The target was an Hpt domain-containing protein from Eubacteriales.

Target sequence: MEFKEVIGHINLDENAVLERFSGNRALMERFIRKFPEDKTYMELCAAVDANDAEEILRAAHTLKGVTANLGLQMLYADCSKMVEDLRADRDQAVQENFARISKEYQSVVGWLSRLG

Starting nanobody (VHH), numbered sequentially like the target: QVQLQESGGGLVQAGGSLRLSCAASGSISDYFTLGWYRQAPGKQRELVAAIFINGFIFYANSVKGRFTISRDNAANTVYLQMNSLKPEDTAVYYCNVGLLDDPPDNYRYWGQGTQVTVSS

In silico complex, binder last:
């Protein structure tokens, strides 16, 4: 599948994201293709498994920033909610927030896996 | 706000080495990108090397194998080690930081630049 077709399914605003990479399209595409290999999501998974609220907050905040810079708006919104709830000491929301993050992450990775 | 101060530029003979430093006024672990750009007279500014928050490192083809970008989180400093310098590396070198979480503003912070001159 072509890059433009795939990013259309994940509603990525290519022009806005390109500025993060100094107008270097090849670099932007390479970074986006490597998103499934980004360790931050796996770190979040491990932190949730360990029920480590400080580490969950750190990893979710980092994933929020990565997804913001890559224009992954839905995953950004899900990570933002996790961060907000943890800062408000709503620890009981972690499992529900993580379920949303995980579902959206799998959708994004599924679409990115179709790149040629 | 982030303040950046480059240092380490100067005059060097072809084949020589220089190490550029960029001191940042905040934790560099909170940034999406840490990068070095350069601008030669009459040319557009170009990305030379960058470190991304996930550890990915980029080098322009013209500097691969000769330049190494690195960072020291404890010192809040980014480095560019430049080896086997060529006259075509002559430029003003700029440090740049991209914020982790500010896509609508696309905040990027620039240093004032440091001159590198490579004589033949």
């Amino acid at each position: 599948m072509e890059f433009k077709e795939v990013i259309g399914h994940i509603n990525l605003d290519e022009n806005a994201v390109l500025e993060r990479f100094s107008g270097n399209r090849a670099l932007m595409e390479r970074f986006i293709r490597k998103f499934p290999e980004d360790k931050t999501y796996m770190e979040l998974c491990a932190a949730v498994d360990a029920n480590d609220a400080e580490e969950i907050l750190r990893a979710a905040h980092t994933l929020k920033g990565v997804t913001a810079n890559l224009g992954l708006q839905m995953l950004y919104a899900d990570c933002s909610k996790m961060v907000e709830d943890l800062r408000a000491d709503r620890d009981q929301a972690v499992q529900e927030n993580f379920a949303r993050i995980s579902k959206e992450y799998q959708s994004v990775v599924g679409w990115l896996s179709r790149l040629g | 706000q982030v303040q950046l101060q480059e240092s380490g530029g100067g005059l060097v003979q072809a084949g020589g080495s220089l190490r550029l430093s960029c001191a940042a006024s905040g934790s560099i672990s909170d940034y999406f990108t840490l990068g070095w750009y350069r601008q030669a007279p009459g040319k557009q500014r170009e990305l030379v090397a960058a470190i991304f928050i996930n550890g990915f490192i980029f080098y322009a083809n013209s500097v691969k194998g000769r330049f190494t970008i690195s960072r020291d989180n404890a010192a809040n400093t980014v480095y560019l080690q430049m080896n086997s310098l060529k006259p075509e590396d002559t430029a003003v070198y700029y440090c740049n930081v991209g914020l982790l979480d500010d896509p609508p503003d696309n905040y990027r912070y620039w240093g004032q630049g440091t001159q590198v001159t490579v004589s033949s």

All structures and binding outcomes described here were computed, and none was measured.

## Trial 1: L34->M

L34->M gave a nanobody predicted to bind more tightly than the starting design, and this became the current lead. Neither leucine nor methionine at this CDR1 position made a steady contact with the target. Elsewhere, binder R108 picked up a hydrogen bond to target S22. The effect was presumably indirect, perhaps a small adjustment in the packing beneath the binding loops.

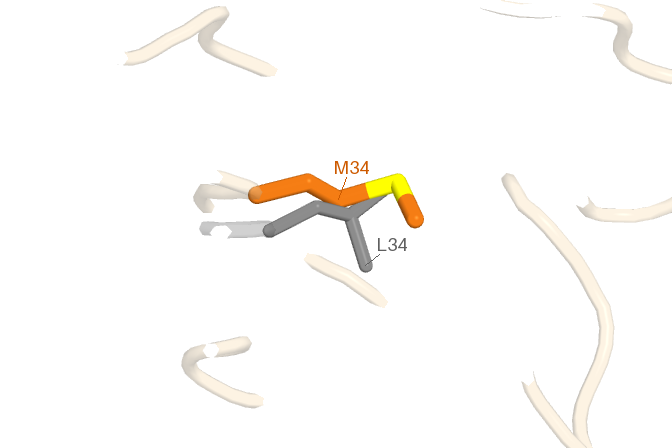
L34->M, with no target residue near enough to draw; close-ups show the old side chain in gray, the new in orange and target residues in blue. These views use one predicted model apiece and draw its polar contacts as dashes; the discussion ignores those that don't recur across predictions.

## Trial 2: F58->Q

F58->Q came out far behind the current lead in predicted binding and was dropped. The CDR2 phenylalanine had rested against target L27 and R30, whereas the glutamine variant could not be placed on the target with confidence. A leucine and the aliphatic stem of an arginine make a good seat for a ring, and a polar amide was probably a poor substitute.

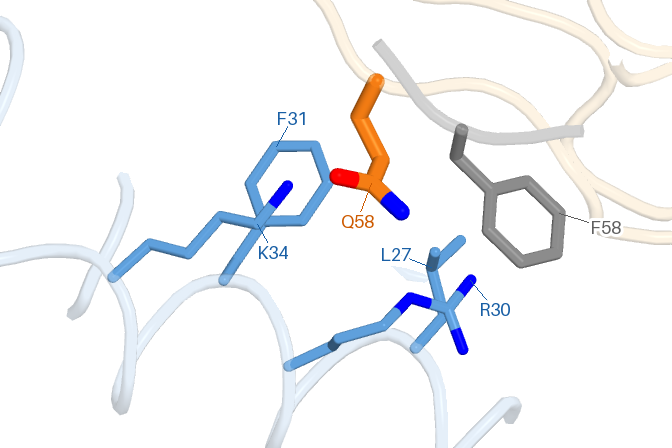
F58->Q, with target L27, R30, F31 and K34.

## Trial 3: F52->L

For F52->L, the computed verdict was weaker binding, so the current lead stood. Binder F52, also in CDR2, had packed against a hydrophobic cluster of target F21, L27 and F31. With leucine there was no reliable model of the complex. Since leucine is also hydrophobic, the site seemed to need the size or flat shape of the ring as well.

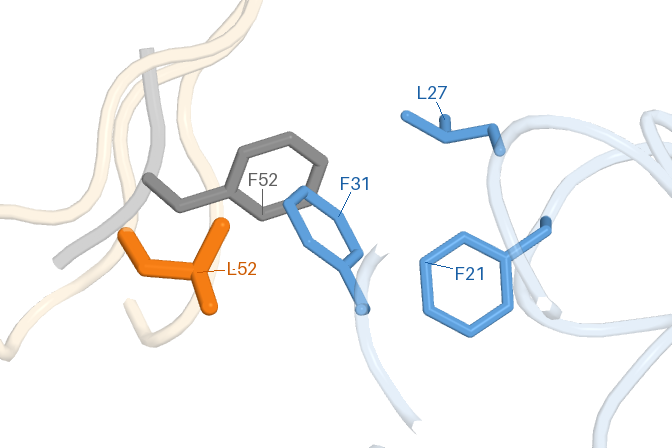
F52->L, with target F21, L27 and F31.

## Trial 4: G98->I

The G98->I variant showed a predicted gain in binding and took over as the current lead. This CDR3 glycine had made no steady target contact, but isoleucine packed against target R20. New hydrogen bonds also appeared, from the binder's L99 backbone to target N69, from binder Y107 to target E19, and from binder R108 to the E19 backbone. The branched side chain likely filled unused space, and may also have steadied the loop by restricting a flexible backbone.

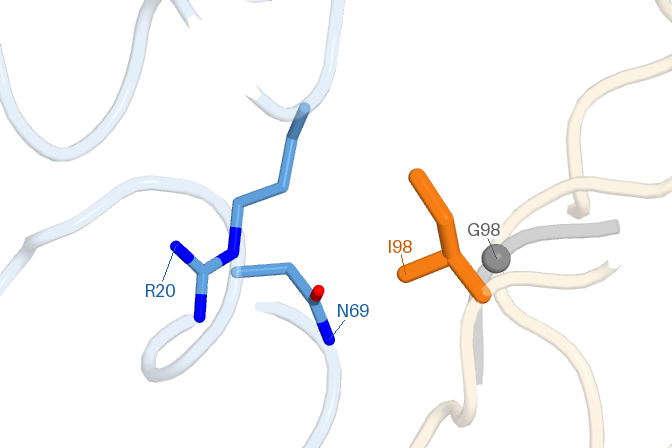
G98->I, with target R20 and N69.

## Trial 5: F52->L with I98 in place

F52->L, applied this time to the design carrying I98, yielded a looser predicted binder and was not kept. Of the target's F21, L27 and F31, leucine reached only F31.

The surrounding interface shifted too. Binder F32 gained packing on target L70, binder L47 met target L27, and binder N54 traded its packing on target F31 for a hydrogen bond to target D38. Binder Y37 lost its hydrogen bond to target S22, and binder Y107 its packing on target E19. The ring's ability to span the whole cluster apparently mattered more than the new contacts.

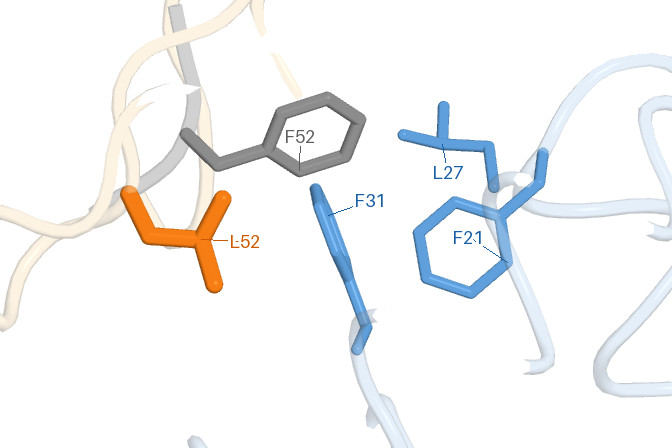
F52->L, with target F21, L27 and F31.

## Trial 6: R108->H

R108->H fell behind the current lead in the predictions and was set aside. The CDR3 arginine had packed against target E19, formed a salt bridge with it and hydrogen-bonded to its backbone. Histidine retained only the backbone bond, and neighboring binder Y107 lost its own hydrogen bond to E19. Being shorter and mostly uncharged at neutral pH, histidine was probably a poorer partner for the glutamate.

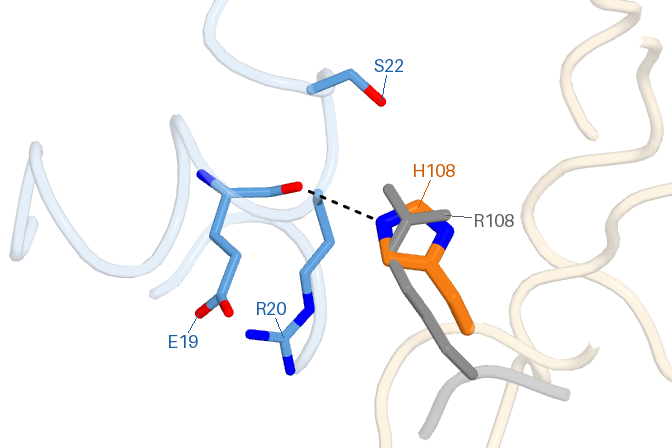
R108->H, with target E19, R20 and S22.

## Trial 7: D101->S

With D101->S, predicted binding was essentially unchanged, and the current lead kept its aspartate. That CDR3 residue had looked well engaged, with packing and a hydrogen bond to target H61 and a salt bridge to target K64. Serine made no steady contact, and the backbone hydrogen bond from binder L100 to target N69 also disappeared. These polar contacts may have been worth little more than the interactions with water that they replaced.

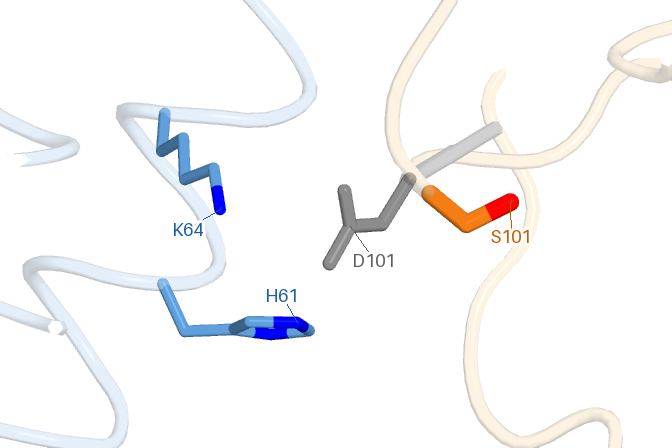
D101->S, with target H61 and K64.

## Trial 8: L100->K

The L100->K variant suffered a large loss in predicted binding and was discarded. The CDR3 leucine had packed on target T62, G65 and V66, with its backbone hydrogen-bonded to target N69. The lysine variant gave no trustworthy bound arrangement. A glycine in a helix leaves a shallow hollow that a nonpolar side chain can cover, and burying a charge there, near target K64, would likely be costly.

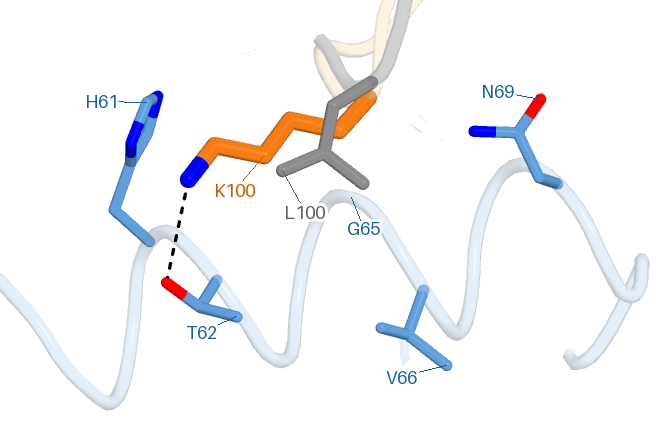
L100->K, with target H61, T62, G65, V66 and N69.

## Trial 9: N54->V

N54->V produced a binder predicted to be weaker than the current lead, so asparagine stayed. It had packed on target F31 from CDR2. Valine kept that contact and added one with target D38, while binder R108 lost its salt bridge to target E19. A nonpolar group beside a carboxylate is an unrewarding match, and this or the lost salt bridge could have caused the decline.

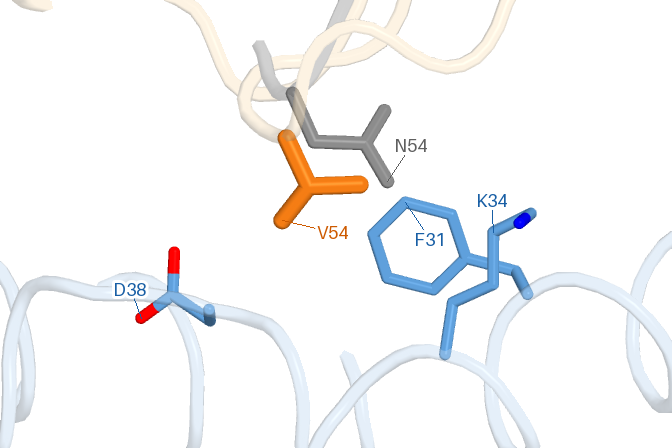
N54->V, with target F31, K34 and D38.

## Trial 10: F32->I

F32->I ended up far behind the current lead in computed binding and was abandoned. This CDR1 phenylalanine had packed against target F21, F31 and N69, sharing the two aromatic partners with binder F52. With isoleucine, the position of the nanobody on the target became uncertain. As at binder position 52, a smaller aliphatic side chain seemed unable to replace a ring among the target's phenylalanines.

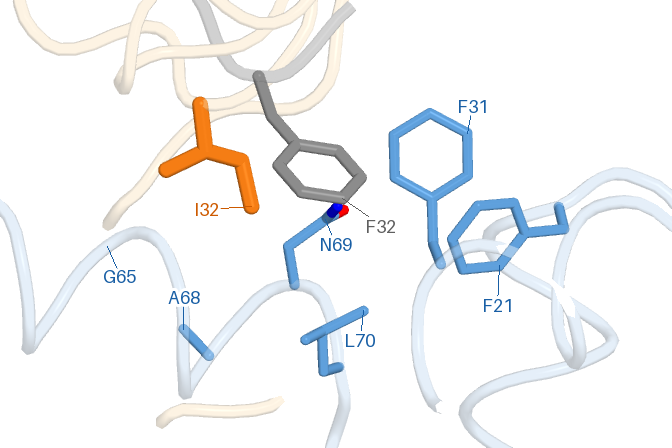
F32->I, with target F21, F31, G65, A68, N69 and L70.

## Trial 11: L99->P

For L99->P, the prediction was about the same binding as the current lead, and the change was not adopted. This CDR3 leucine had engaged the target only through a backbone hydrogen bond to N69, and proline merely grazed that residue. Neither the leucine side chain nor that bond appeared essential, though proline's rigidity may have offset a small loss.

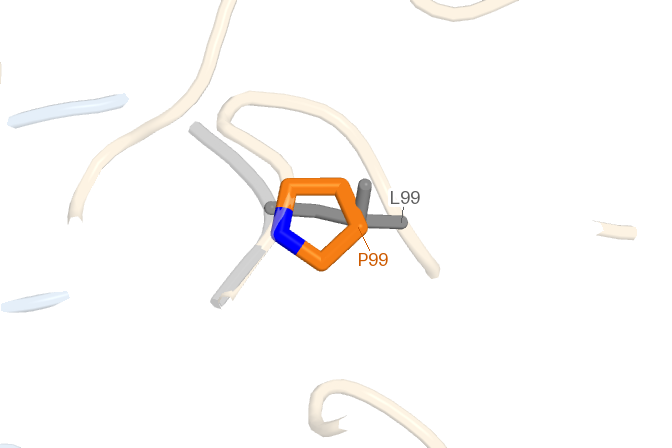
L99->P, with no target residue close enough to be shown.

## Trial 12: F56->M

The F56->M variant gained on the current lead in predicted binding and replaced it. The CDR2 phenylalanine had packed on target R30 and K34. Methionine kept both and also reached target L27 and F31, while binder I53 came into contact with target V66. A flexible, unbranched side chain could plausibly slip past the long arginine and lysine stems to the hydrophobic cluster more easily than a rigid ring.

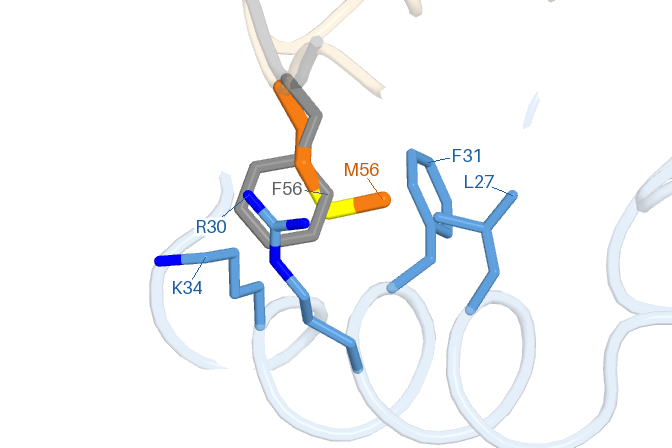
F56->M, with target L27, R30, F31 and K34.

## Trial 13: D102->S

D102->S yielded a tighter predicted binder, which became the current lead. Neither residue at this CDR3 position touched the target steadily, and the only difference elsewhere was that binder I53 lost its packing on target V66. The contacts did not explain the gain. Removing a negative charge next to binder D101 may have eased the loop, but that remained conjecture.

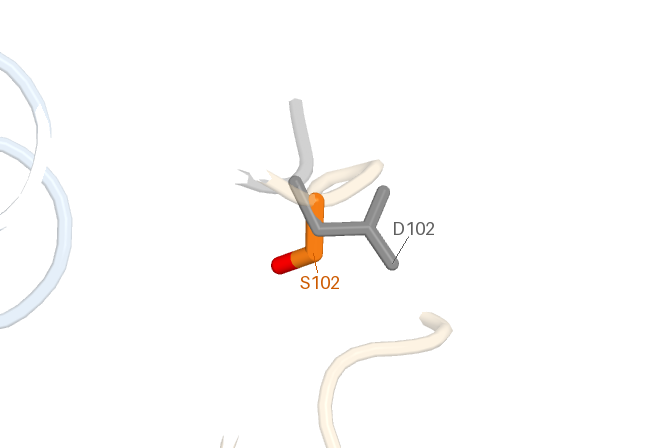
D102->S, with no target residue within drawing range.

## Trial 14: M56->F

M56->F, which restored the original residue, came out behind the current lead in predicted binding, so methionine was retained. In this background methionine packed on target R30, F31 and K34. Phenylalanine touched target L27, R30 and K34 but missed F31, and the backbone hydrogen bond from binder I57 to target R30 was lost. In both comparisons at this position only methionine reached F31, which suggested that this contact contributed to its advantage.

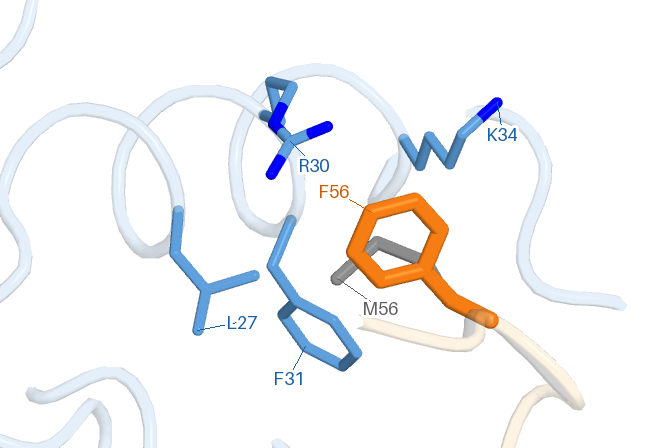
M56->F, with target L27, R30, F31 and K34.

## Trial 15: D101->F

With D101->F, computed binding stayed about level with the current lead, and the aspartate remained. Its packing and hydrogen bond to target H61 gave way to ring packing on target H61, K64 and G65, and binder I53 again met target V66. The broader contact brought no clear benefit. Aspartate, serine and phenylalanine had all performed similarly here, as might be expected at a tolerant edge of the interface.

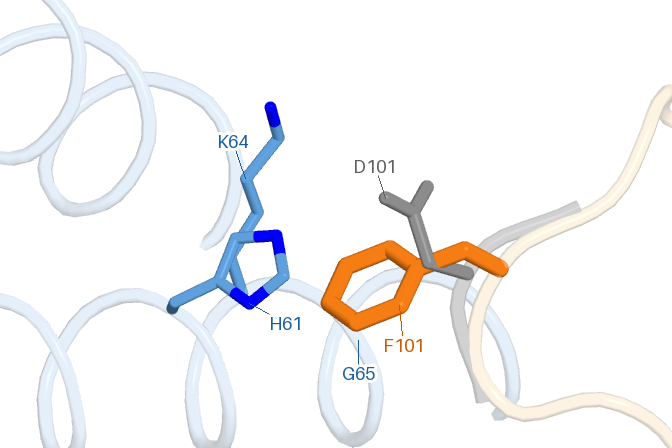
D101->F, with target H61, K64 and G65.

## Trial 16: Y107->D

The Y107->D variant registered a predicted loss against the current lead and was not carried forward. The CDR3 tyrosine had hydrogen-bonded to target E19 and packed on both E19 and R20. Aspartate formed a salt bridge with target R20 instead, and binder D101 gained one with target K64, but binder R108 lost its packing and salt bridge with E19. The new charge pairs apparently could not make up for the lost ring and the weakened hold on E19, which a nearby carboxylate may also have repelled.

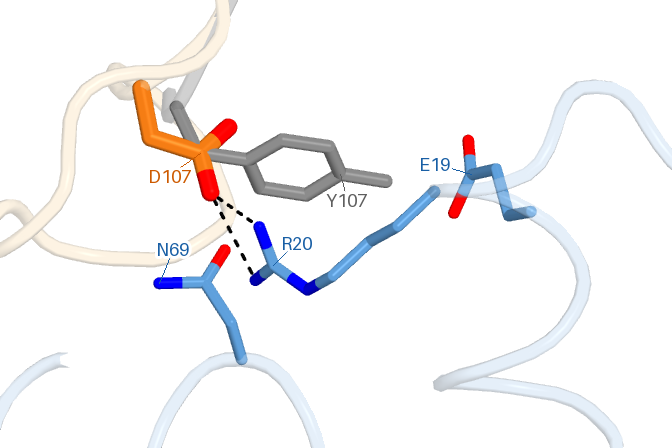
Y107->D, with target E19, R20 and N69.

## The final design

The best design carried L34->M + G98->I + F56->M + D102->S. It was predicted to bind far better than the starting nanobody, with a confidently modelled interface.

Final sequence: QVQLQESGGGLVQAGGSLRLSCAASGSISDYFTMGWYRQAPGKQRELVAAIFINGMIFYANSVKGRFTISRDNAANTVYLQMNSLKPEDTAVYYCNVILLDSPPDNYRYWGQGTQVTVSS

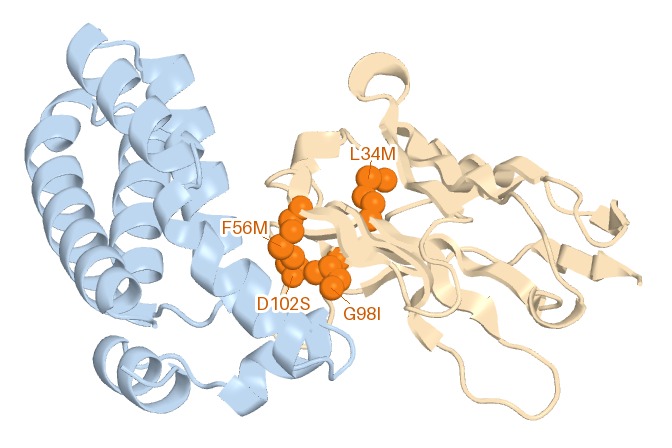
The whole final complex, with the target in pale blue, the binder in pale orange and the side chains that differ from the start as orange spheres.

## What this target wants from a binder

The predictions favored hydrophobic coverage of the target's helical face. Binder F32, F52 and F58 supplied rings against the target's F21, L27 and F31 cluster, and flexible M56 reached target F31 alongside R30 and K34. Binder L100 covered the patch formed by target T62, G65 and V66. Around target E19 and R20, the preferred arrangement was a branched hydrophobe at binder position 98, tyrosine at 107 and a long, positively charged arginine at 108.

Polar asparagine was favored over valine at binder position 54. Binder M34 and S102 helped without steady target contacts, while binder positions 99 and 101 tolerated the substitutions tried.

The changes to avoid, by these predictions, were smaller aliphatic residues at binder positions 32 and 52, polar or charged replacements for binder F58 and L100, and anything that loosened the hold of binder Y107 and R108 on target E19.